# Side-chain swaps in a nanobody against a bacterial methyltransferase

The surface covered by this nanobody lay near the N-terminus of a bacterial methylated-DNA--protein-cysteine methyltransferase. It combined a strand, a proline-containing loop and one face of a helix, which ran from hydrophobic side chains to polar ones.

Target: MSMQQVIMPSPIGDITIQSTSKGISYVGFYPVVAMQTEVVDEHTLTPILMCISELNEYFNGERTRFTVPLDTQGTHFQRQVWRALMDVEFGQSKSYQDIALAINNPKAVRAVGAANGKNPISIIVPCHRIIGANGKLTGYAGGLERKEWLLKHEGLL

Starting nanobody: QVQLVESGGGSVQAGGSLRLSCAASGQISRNYAVGWFRQAPGKEREGVAALFLANGRTYYADSVKGRFTVSLDNAKNTVYLQMNSLKPEDTALYYCAAGLWYRLAGGWYPKNGYWGQGTQVTVSA

Modelled complex:
């Protein structure tokens, strides 16, 4: 299975995007050192180019929902959490408790927080939309400054 | 519709300097990068330097770091490439481009964008 990586500029810093032949597997703000082929594969590059276009539209205020295919890797629990995050719409926020309830595991609030912080696909899987019950900003893989920027961009701050 | 017009190319001896200009007619998206590609005879086109309009962050190919500087004059809607300590291997047709840029494998590539017609830079030994 081939993997492809690109880096794109953005208003909140360089974005690293990785894909497999099945779809986008990583969107993040920190350099990723990966063993990857130097041969460009159209099947892995096509999802990346679509991702670049959709992120540009998002940053321009022209897109609120993403359609690019995703290929997330994680435990069953992590994937449950990330799937529930996908239901939190642009301009809406939820608490960690709300997500725990959504996955029918109301006692797992701390574990939901941990899974939220391990989200491999920033912005598109919208972990930045999860805010503490008292409105306090908490962990984000890209740092709280980026989370704040994204929330302001979406009209939540 | 944006049009890009390059100028400033020419011939120079090794060690010399040139300044390329790229004037844009029209409004460029703030989430675009504007920059320079070059193509030498018999070689693939390569990204040289770029400037991301939204925050001014600059990007350079390893082969030109420390020698070339990209900058923006907002008032003139113009991007410059200052090329110092020029070498014969810098000889190429230099293109201005604006668009969604990304880095792949060590090269810079546009996804969508506008291209100038190019300006020749020739560096003699």
């Amino acid at each position: 299975m081939s993997m492809q990586q690109v880096i794109m500029p953005s208003p909140i810093g360089d974005i690293t995007i990785q894909s497999t032949s099945k779809g986008i597997s990583y969107v993040g703000f920190y350099p990723v050192v990966a063993m990857q082929t130097e041969v460009v594969d159209e099947h892995t590059l096509t999802p990346i180019l679509m991702c670049i276009s959709e992120l540009n539209e998002y940053f321009n205020g022209e897109r609120t929902r993403f359609t690019v295919p995703l290929d997330t890797q994680g435990t069953h629990f992590q994937r449950q959490v990330w799937r529930a995050l996908m239901d939190v719409e642009f301009g809406q926020s939820k608490s960690y408790q709300d997500i725990a309830l959504a996955i029918n595991n109301p006692k797992a609030v701390r574990a939901v927080g941990a899974a939220n912080g391990k989200n491999p696909i920033s912005i598109i899987v919208p972990c930045h939309r999860i805010i503490g019950a008292n409105g306090k900003l908490t962990g984000y893989a890209g740092g709280l400054e980026r989370k704040e920027w994204l929330l302001k961009h979406e009209g939540l701050l | 519709q944006v049009q890009l017009v390059e100028s400033g190319g020419g011939s120079v001896q090794a060690g010399g300097s040139l300044r390329l200009s790229c004037a844009a007619s029209g409004q460029i998206s703030r989430n675009y990068a504007v920059g320079w590609f070059r193509q030498a005879p018999g070689k693939e086109r390569e990204g040289v330097a770029a400037l991301f309009l939204a925050n001014g962050r600059t990007y350079y190919a390893d082969s030109v770091k420390g020698r070339f500087t990209v900058s923006l004059d907002n008032a003139k809607n113009t991007v410059y490439l200052q090329m110092n300590s020029l070498k014969p291997e810098d000889t190429a047709l230099y293109y201005c481009a604006a668009g969604l840029w990304y880095r792949l494998a060590g090269g810079w590539y546009p996804k969508n964008g506008y291209w100038g017609q190019g300006t020749q830079v020739t560096v003699s030994a």

All structures and outcomes here are predictions from a structural model, plausible but untested by experiment. Residues are numbered sequentially along each chain, without an antibody numbering scheme. Each trial altered the baseline, meaning the best binder so far.

## CDR3 and the target helix

Relative to the starting baseline, W101I/K111W left the predicted interaction neither stronger nor weaker. Both swaps were in CDR3. Binder Trp101 had only grazed target Met8 and Pro9, whereas isoleucine rested against Pro9. Tryptophan at 111 kept the lysine's contacts with target Leu49 and Ser53, adding packing on Ile52 and a hydrogen bond to the Leu49 backbone. Losses elsewhere, including binder Leu104 leaving target Gln4, may have offset these gains.

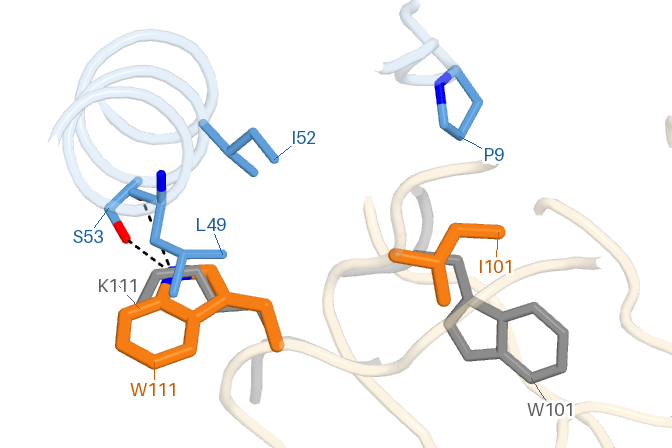
W101I/K111W beside target Pro9, Leu49, Ile52 and Ser53, with old side chains gray, new ones orange and target residues blue. Only one of the repeated predictions is pictured each time, with dashes for its possible hydrogen bonds; the text counts only contacts that most of the models share.

Adding L100S/K111L was predicted to make binding no different. Binder Leu100 had packed against target Ile52 and Asn56, while the smaller serine hydrogen-bonded to Asn56. Leucine at 111 made the opposite trade, giving up the hydrogen bond to target Ser53 and lying against Leu49, Ile52 and Ser53. This mixed face of the helix apparently accepted either arrangement.

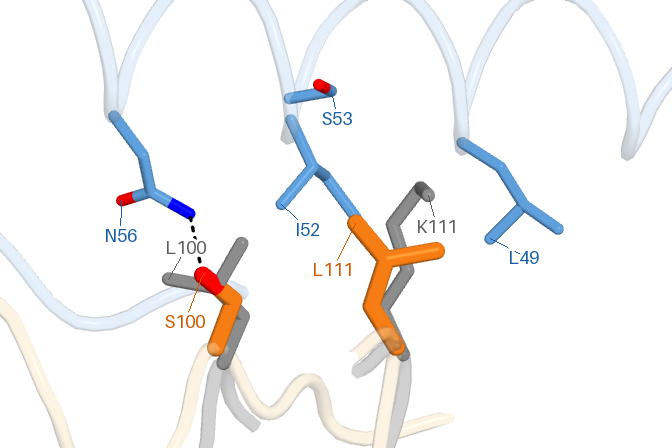
L100S/K111L with target Leu49, Ile52, Ser53 and Asn56.

The Y102E/K111I variant showed far poorer predicted binding. Binder Tyr102 had bridged strand and helix, covering target Val6, Leu49 and Ile52. A charged glutamate would suit that hydrophobic patch badly, and isoleucine could not supply Lys111's hydrogen bond. The model found no reliable placement for the variant, so its contacts were unknown. The starting design remained the baseline.

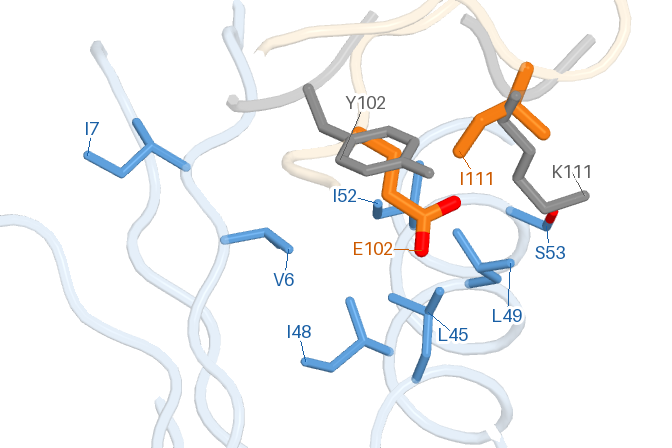
Y102E/K111I laid onto the earlier design's pose, near target Val6, Leu49, Ile52 and Ser53.

## CDR2 and the target's proline loop

Given F52Y/G107Q, the variant was expected to surpass the baseline by a wide margin. In CDR2, tyrosine covered target Pro9, Ser10 and Pro11 just as phenylalanine had, and aromatic rings generally stack well on proline. CDR3 position 107 had no lasting target contact before or after. Binder Asn31 gained a hydrogen bond to target Asn56, but the contacts did not reveal which swap mattered or why the gain was so large. Both swaps entered the baseline.

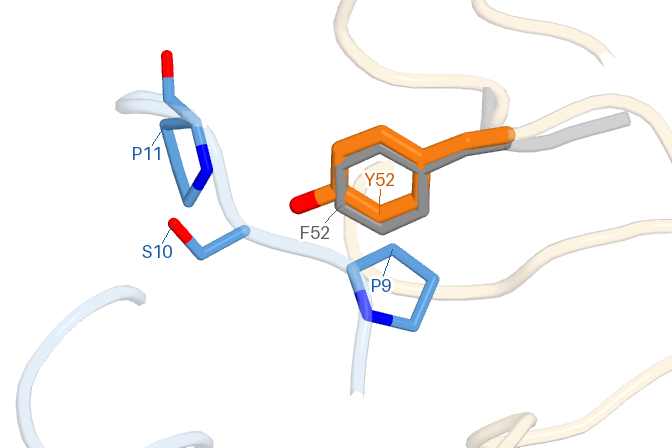
F52Y against target Pro9, Ser10 and Pro11.

The S29D/Y52P change seemed to hurt predicted binding badly. In CDR1, aspartate hydrogen-bonded to target Asn60, which serine had only brushed. Proline at 52, however, reached only target Pro9, and binder Arg57 lost its salt bridge to target Asp14. A weakened hold by CDR2 probably outweighed the new bond.

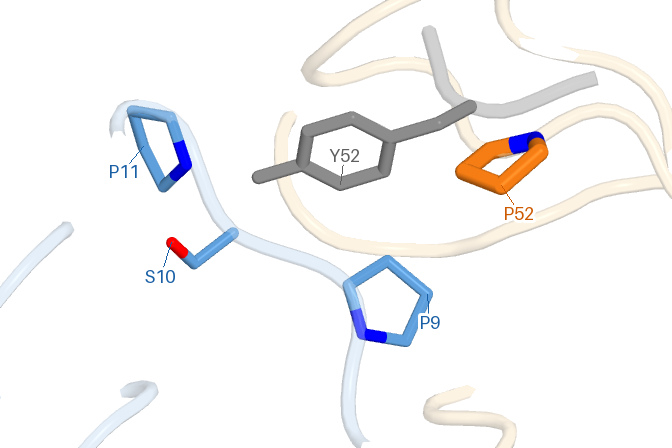
Y52P beside target Pro9, Ser10 and Pro11.

Relative to the baseline, Y52L/K111L made the modelled interaction much weaker. Leucine at 52 retained target Pro9 and Ser10 but missed Pro11. Leucine at 111 touched only target Ile52, losing Leu49 and the hydrogen bond to Ser53. K111L had been tolerated with another partner, which pointed toward position 52 or the combination.

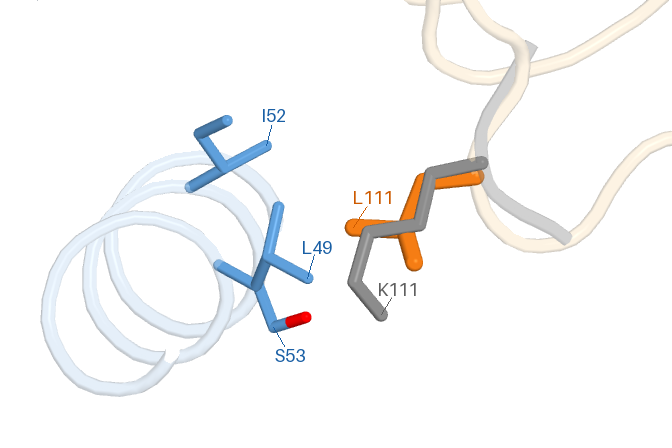
K111L near target Leu49, Ile52 and Ser53.

## The target strand and its neighbours

Adding Y59D/Y102L was expected to weaken binding sharply. In CDR2, binder Tyr59 had packed on target Pro9 and Asp14 and hydrogen-bonded to the latter. Aspartate would bring a like charge toward Asp14, while leucine at 102 offered grease without a broad ring. No dependable pose emerged to test either explanation.

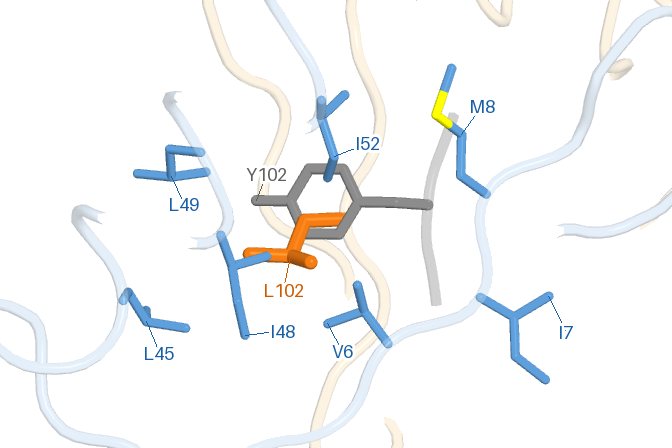
Y102L among target Val6, Met8, Leu49 and Ile52.

The Y52L/Y102V variant showed much poorer computed binding, again without a trustworthy pose. Smaller aliphatic side chains replaced the rings that had covered the target's proline loop and its Val6, Leu49 and Ile52 patch. Either loss of surface could have been responsible.

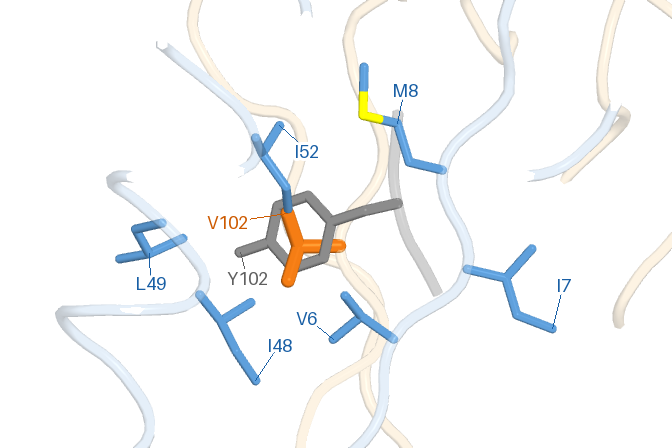
Y102V near target Val6, Leu49 and Ile52.

Given Y52Q/L104Y, the variant was expected to fall far short of the baseline. In CDR3, binder Leu104 had lain against target Gln4, Val6, Val40 and Leu45. Tyrosine kept these, reached Thr37 and hydrogen-bonded to Gln4. Glutamine at 52, meanwhile, packed only on target Pro9. Reduced coverage of that loop may have cost more than the extra contacts repaid.

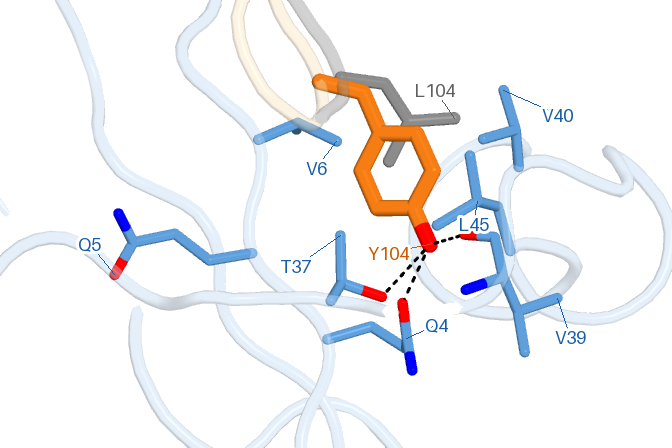
L104Y with target Gln4, Val6, Thr37, Val40 and Leu45.

The R103Q/L104F change seemed to hurt predicted binding, though less drastically. Glutamine preserved binder Arg103's hydrogen bond to target Ile7, which joined backbone to backbone and needed no particular side chain. Phenylalanine at 104 kept target Gln4, Val6 and Val40 but lost Leu45. A flat ring may have fitted less well than branched leucine, although losing arginine could also have mattered.

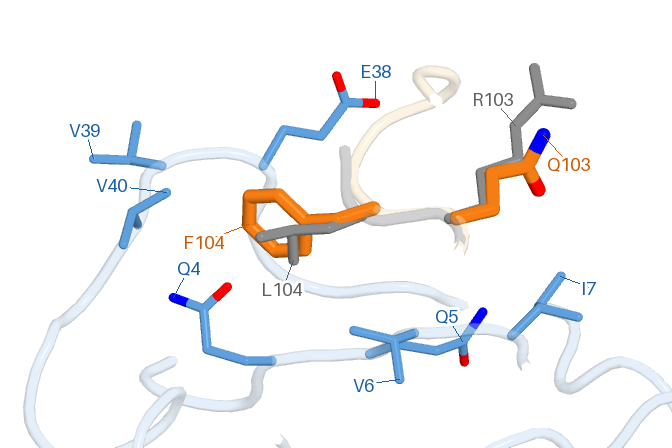
R103Q/L104F along target Gln4, Val6, Ile7 and Val40.

## Along the helix and back to the loop

Relative to the baseline, L100P/A105P made the predicted interaction far weaker. Proline at 100 kept target Asn56 but lost Ile52, and position 105 had no stable contact in either form. Binder Lys111 also lost its hydrogen bond to target Ser53, and binder Tyr59 and Leu104 slipped off target Pro9 and Gln4, respectively. Proline restricts the backbone, so these scattered losses suggested a distorted CDR3.

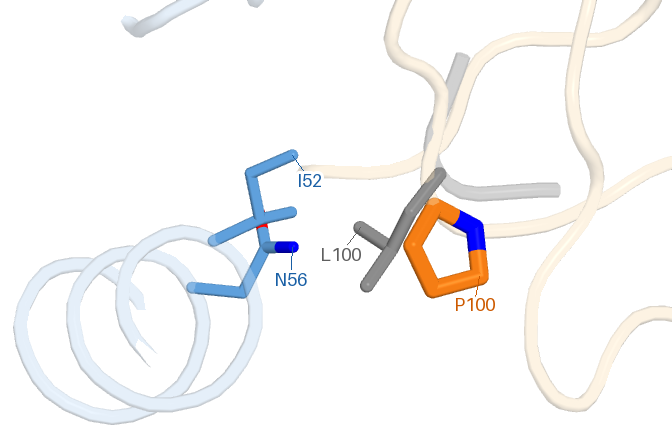
L100P beside target Ile52 and Asn56.

Adding N31Q/Y59W was predicted to make binding much weaker. In CDR1, binder Asn31 had hydrogen-bonded to target Asn56, and glutamine would extend that amide by a carbon. Tryptophan at 59 was still aromatic but lacked the hydroxyl suited to target Asp14. The variant could not be placed with confidence, leaving the cause open.

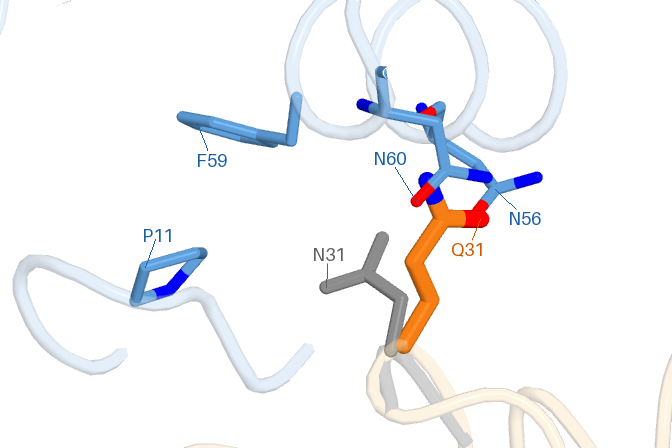
N31Q laid onto the earlier design's pose, near target Asn56, Phe59 and Asn60.

The Y59N/Y102I variant showed far poorer modelled binding and no reliable pose. Asparagine could donate a hydrogen bond but probably lacked the reach of binder Tyr59 toward target Asp14. Isoleucine at 102 matched the hydrophobic patch in character, though perhaps not in shape.

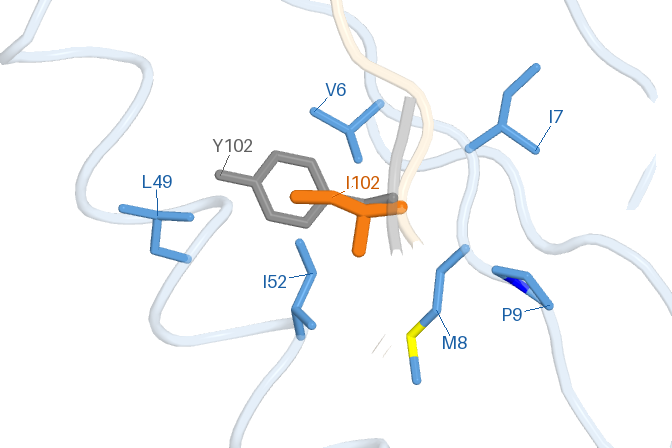
Y102I near target Val6, Met8, Leu49 and Ile52.

Given L100I/P110V, the variant was expected to surpass the baseline. Isoleucine packed on target Ile52 and Asn56 as leucine had, and CDR3 position 110 made no persistent contact either way. In CDR1, binder Ser29 gained a hydrogen bond to target Asn60. Binder Asn31 now bonded to target Asn56 through its own backbone and also bonded to the backbone of target Phe59, while binder Leu104 lost target Val40. Altered branching or the removal of a proline may have reseated the loops. Both swaps were carried forward.

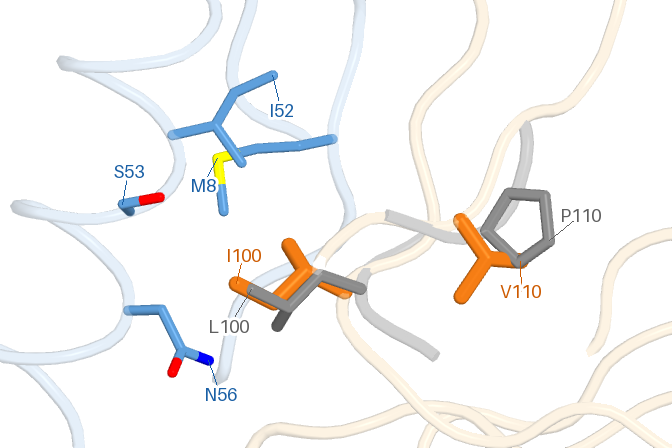
L100I/P110V near target Ile52, Ser53 and Asn56.

The Y59A/Y102Q change seemed to damage predicted binding severely. Alanine removed the ring and hydroxyl that had met target Pro9 and Asp14, and glutamine offered a polar amide to the hydrophobic patch around target Val6. The model settled on no convincing arrangement.

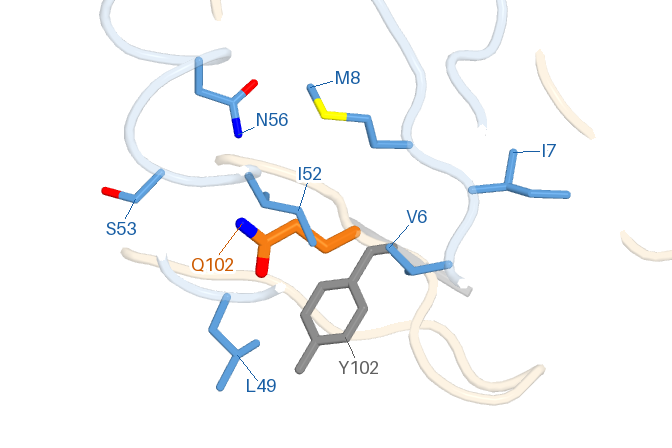
Y102Q near target Val6, Leu49 and Ile52.

Relative to the baseline, Y52N/K111H left the computed interaction about the same, and the baseline stayed. Asparagine at 52 packed only on target Pro9 but hydrogen-bonded to the Ser10 backbone, while binder Ala54 moved against target Pro11. Histidine at 111 kept target Leu49 and the bond to Ser53, and added Ile52. These contacts may have compensated for the missing ring, so an aromatic residue at 52 was evidently not obligatory.

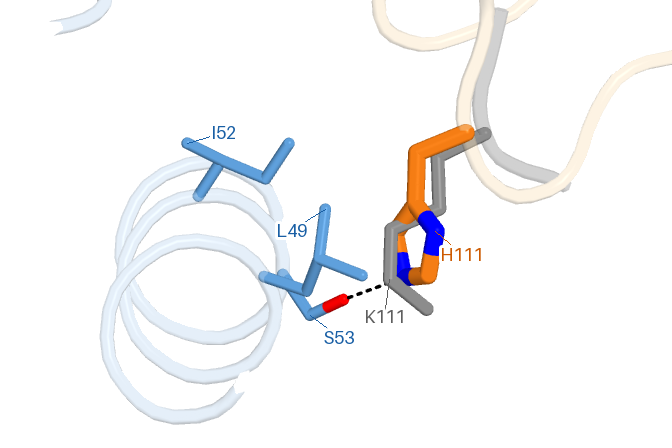
K111H with target Leu49, Ile52 and Ser53.

Adding N55L/Y102M was expected to weaken binding greatly. In CDR2, binder Asn55 had hydrogen-bonded to the backbone of target Ser10, which a leucine side chain cannot do. Methionine at 102 was hydrophobic but slimmer and more flexible than tyrosine. No credible pose was found.

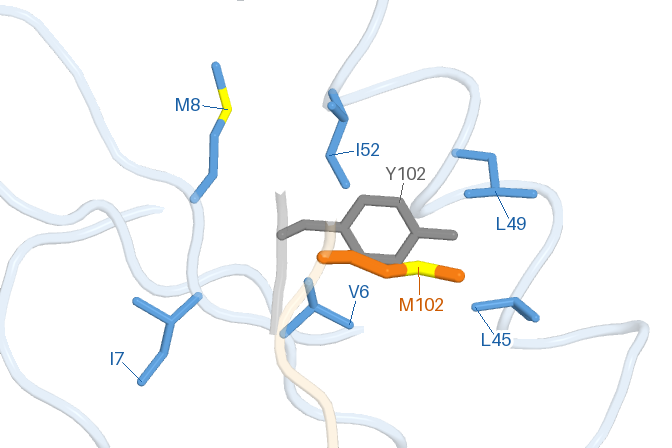
Y102M near target Val6, Leu45, Leu49 and Ile52.

## The whole interface

The best design carried F52Y/L100I/G107Q/P110V. It was predicted to bind far better than the start, with a confidently modelled interface.

Final nanobody: QVQLVESGGGSVQAGGSLRLSCAASGQISRNYAVGWFRQAPGKEREGVAALYLANGRTYYADSVKGRFTVSLDNAKNTVYLQMNSLKPEDTALYYCAAGIWYRLAGQWYVKNGYWGQGTQVTVSA

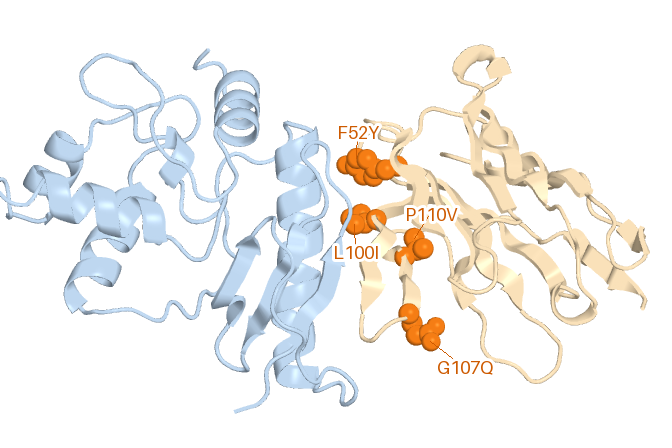
The final complex, with the target pale blue, the binder pale orange and side chains that differ from the start as orange spheres.

The predictions favored keeping binder Tyr102 across target Val6, Leu49 and Ile52, and binder Tyr59 against target Pro9 and Asp14. Every variant replacing either lost a reliable pose, although each also carried a second swap.

At the proline loop, they favored tyrosine at binder position 52, flanked by Asn55 bonding to target Ser10 and Arg57 pairing with target Asp14. Asparagine at 52 was tolerated alongside His111, whereas variants with proline, leucine or glutamine there fared badly.

Along the strand, the favored binder kept its backbone bond from position 103 to target Ile7, and leucine at 104 rather than a larger ring. On the helix it used isoleucine at 100, with small polar residues at 29 and 31 to meet target Asn56, Phe59 and Asn60. Binder position 111 was more permissive, accepting lysine, histidine, tryptophan and, in one pairing, leucine.

The predictions argued against paired prolines at binder positions 100 and 105, and against judging a swap by its added contacts alone. Both improvements kept the existing packing at positions 52 and 100, and each included a swap at a position with no steady hold on the target.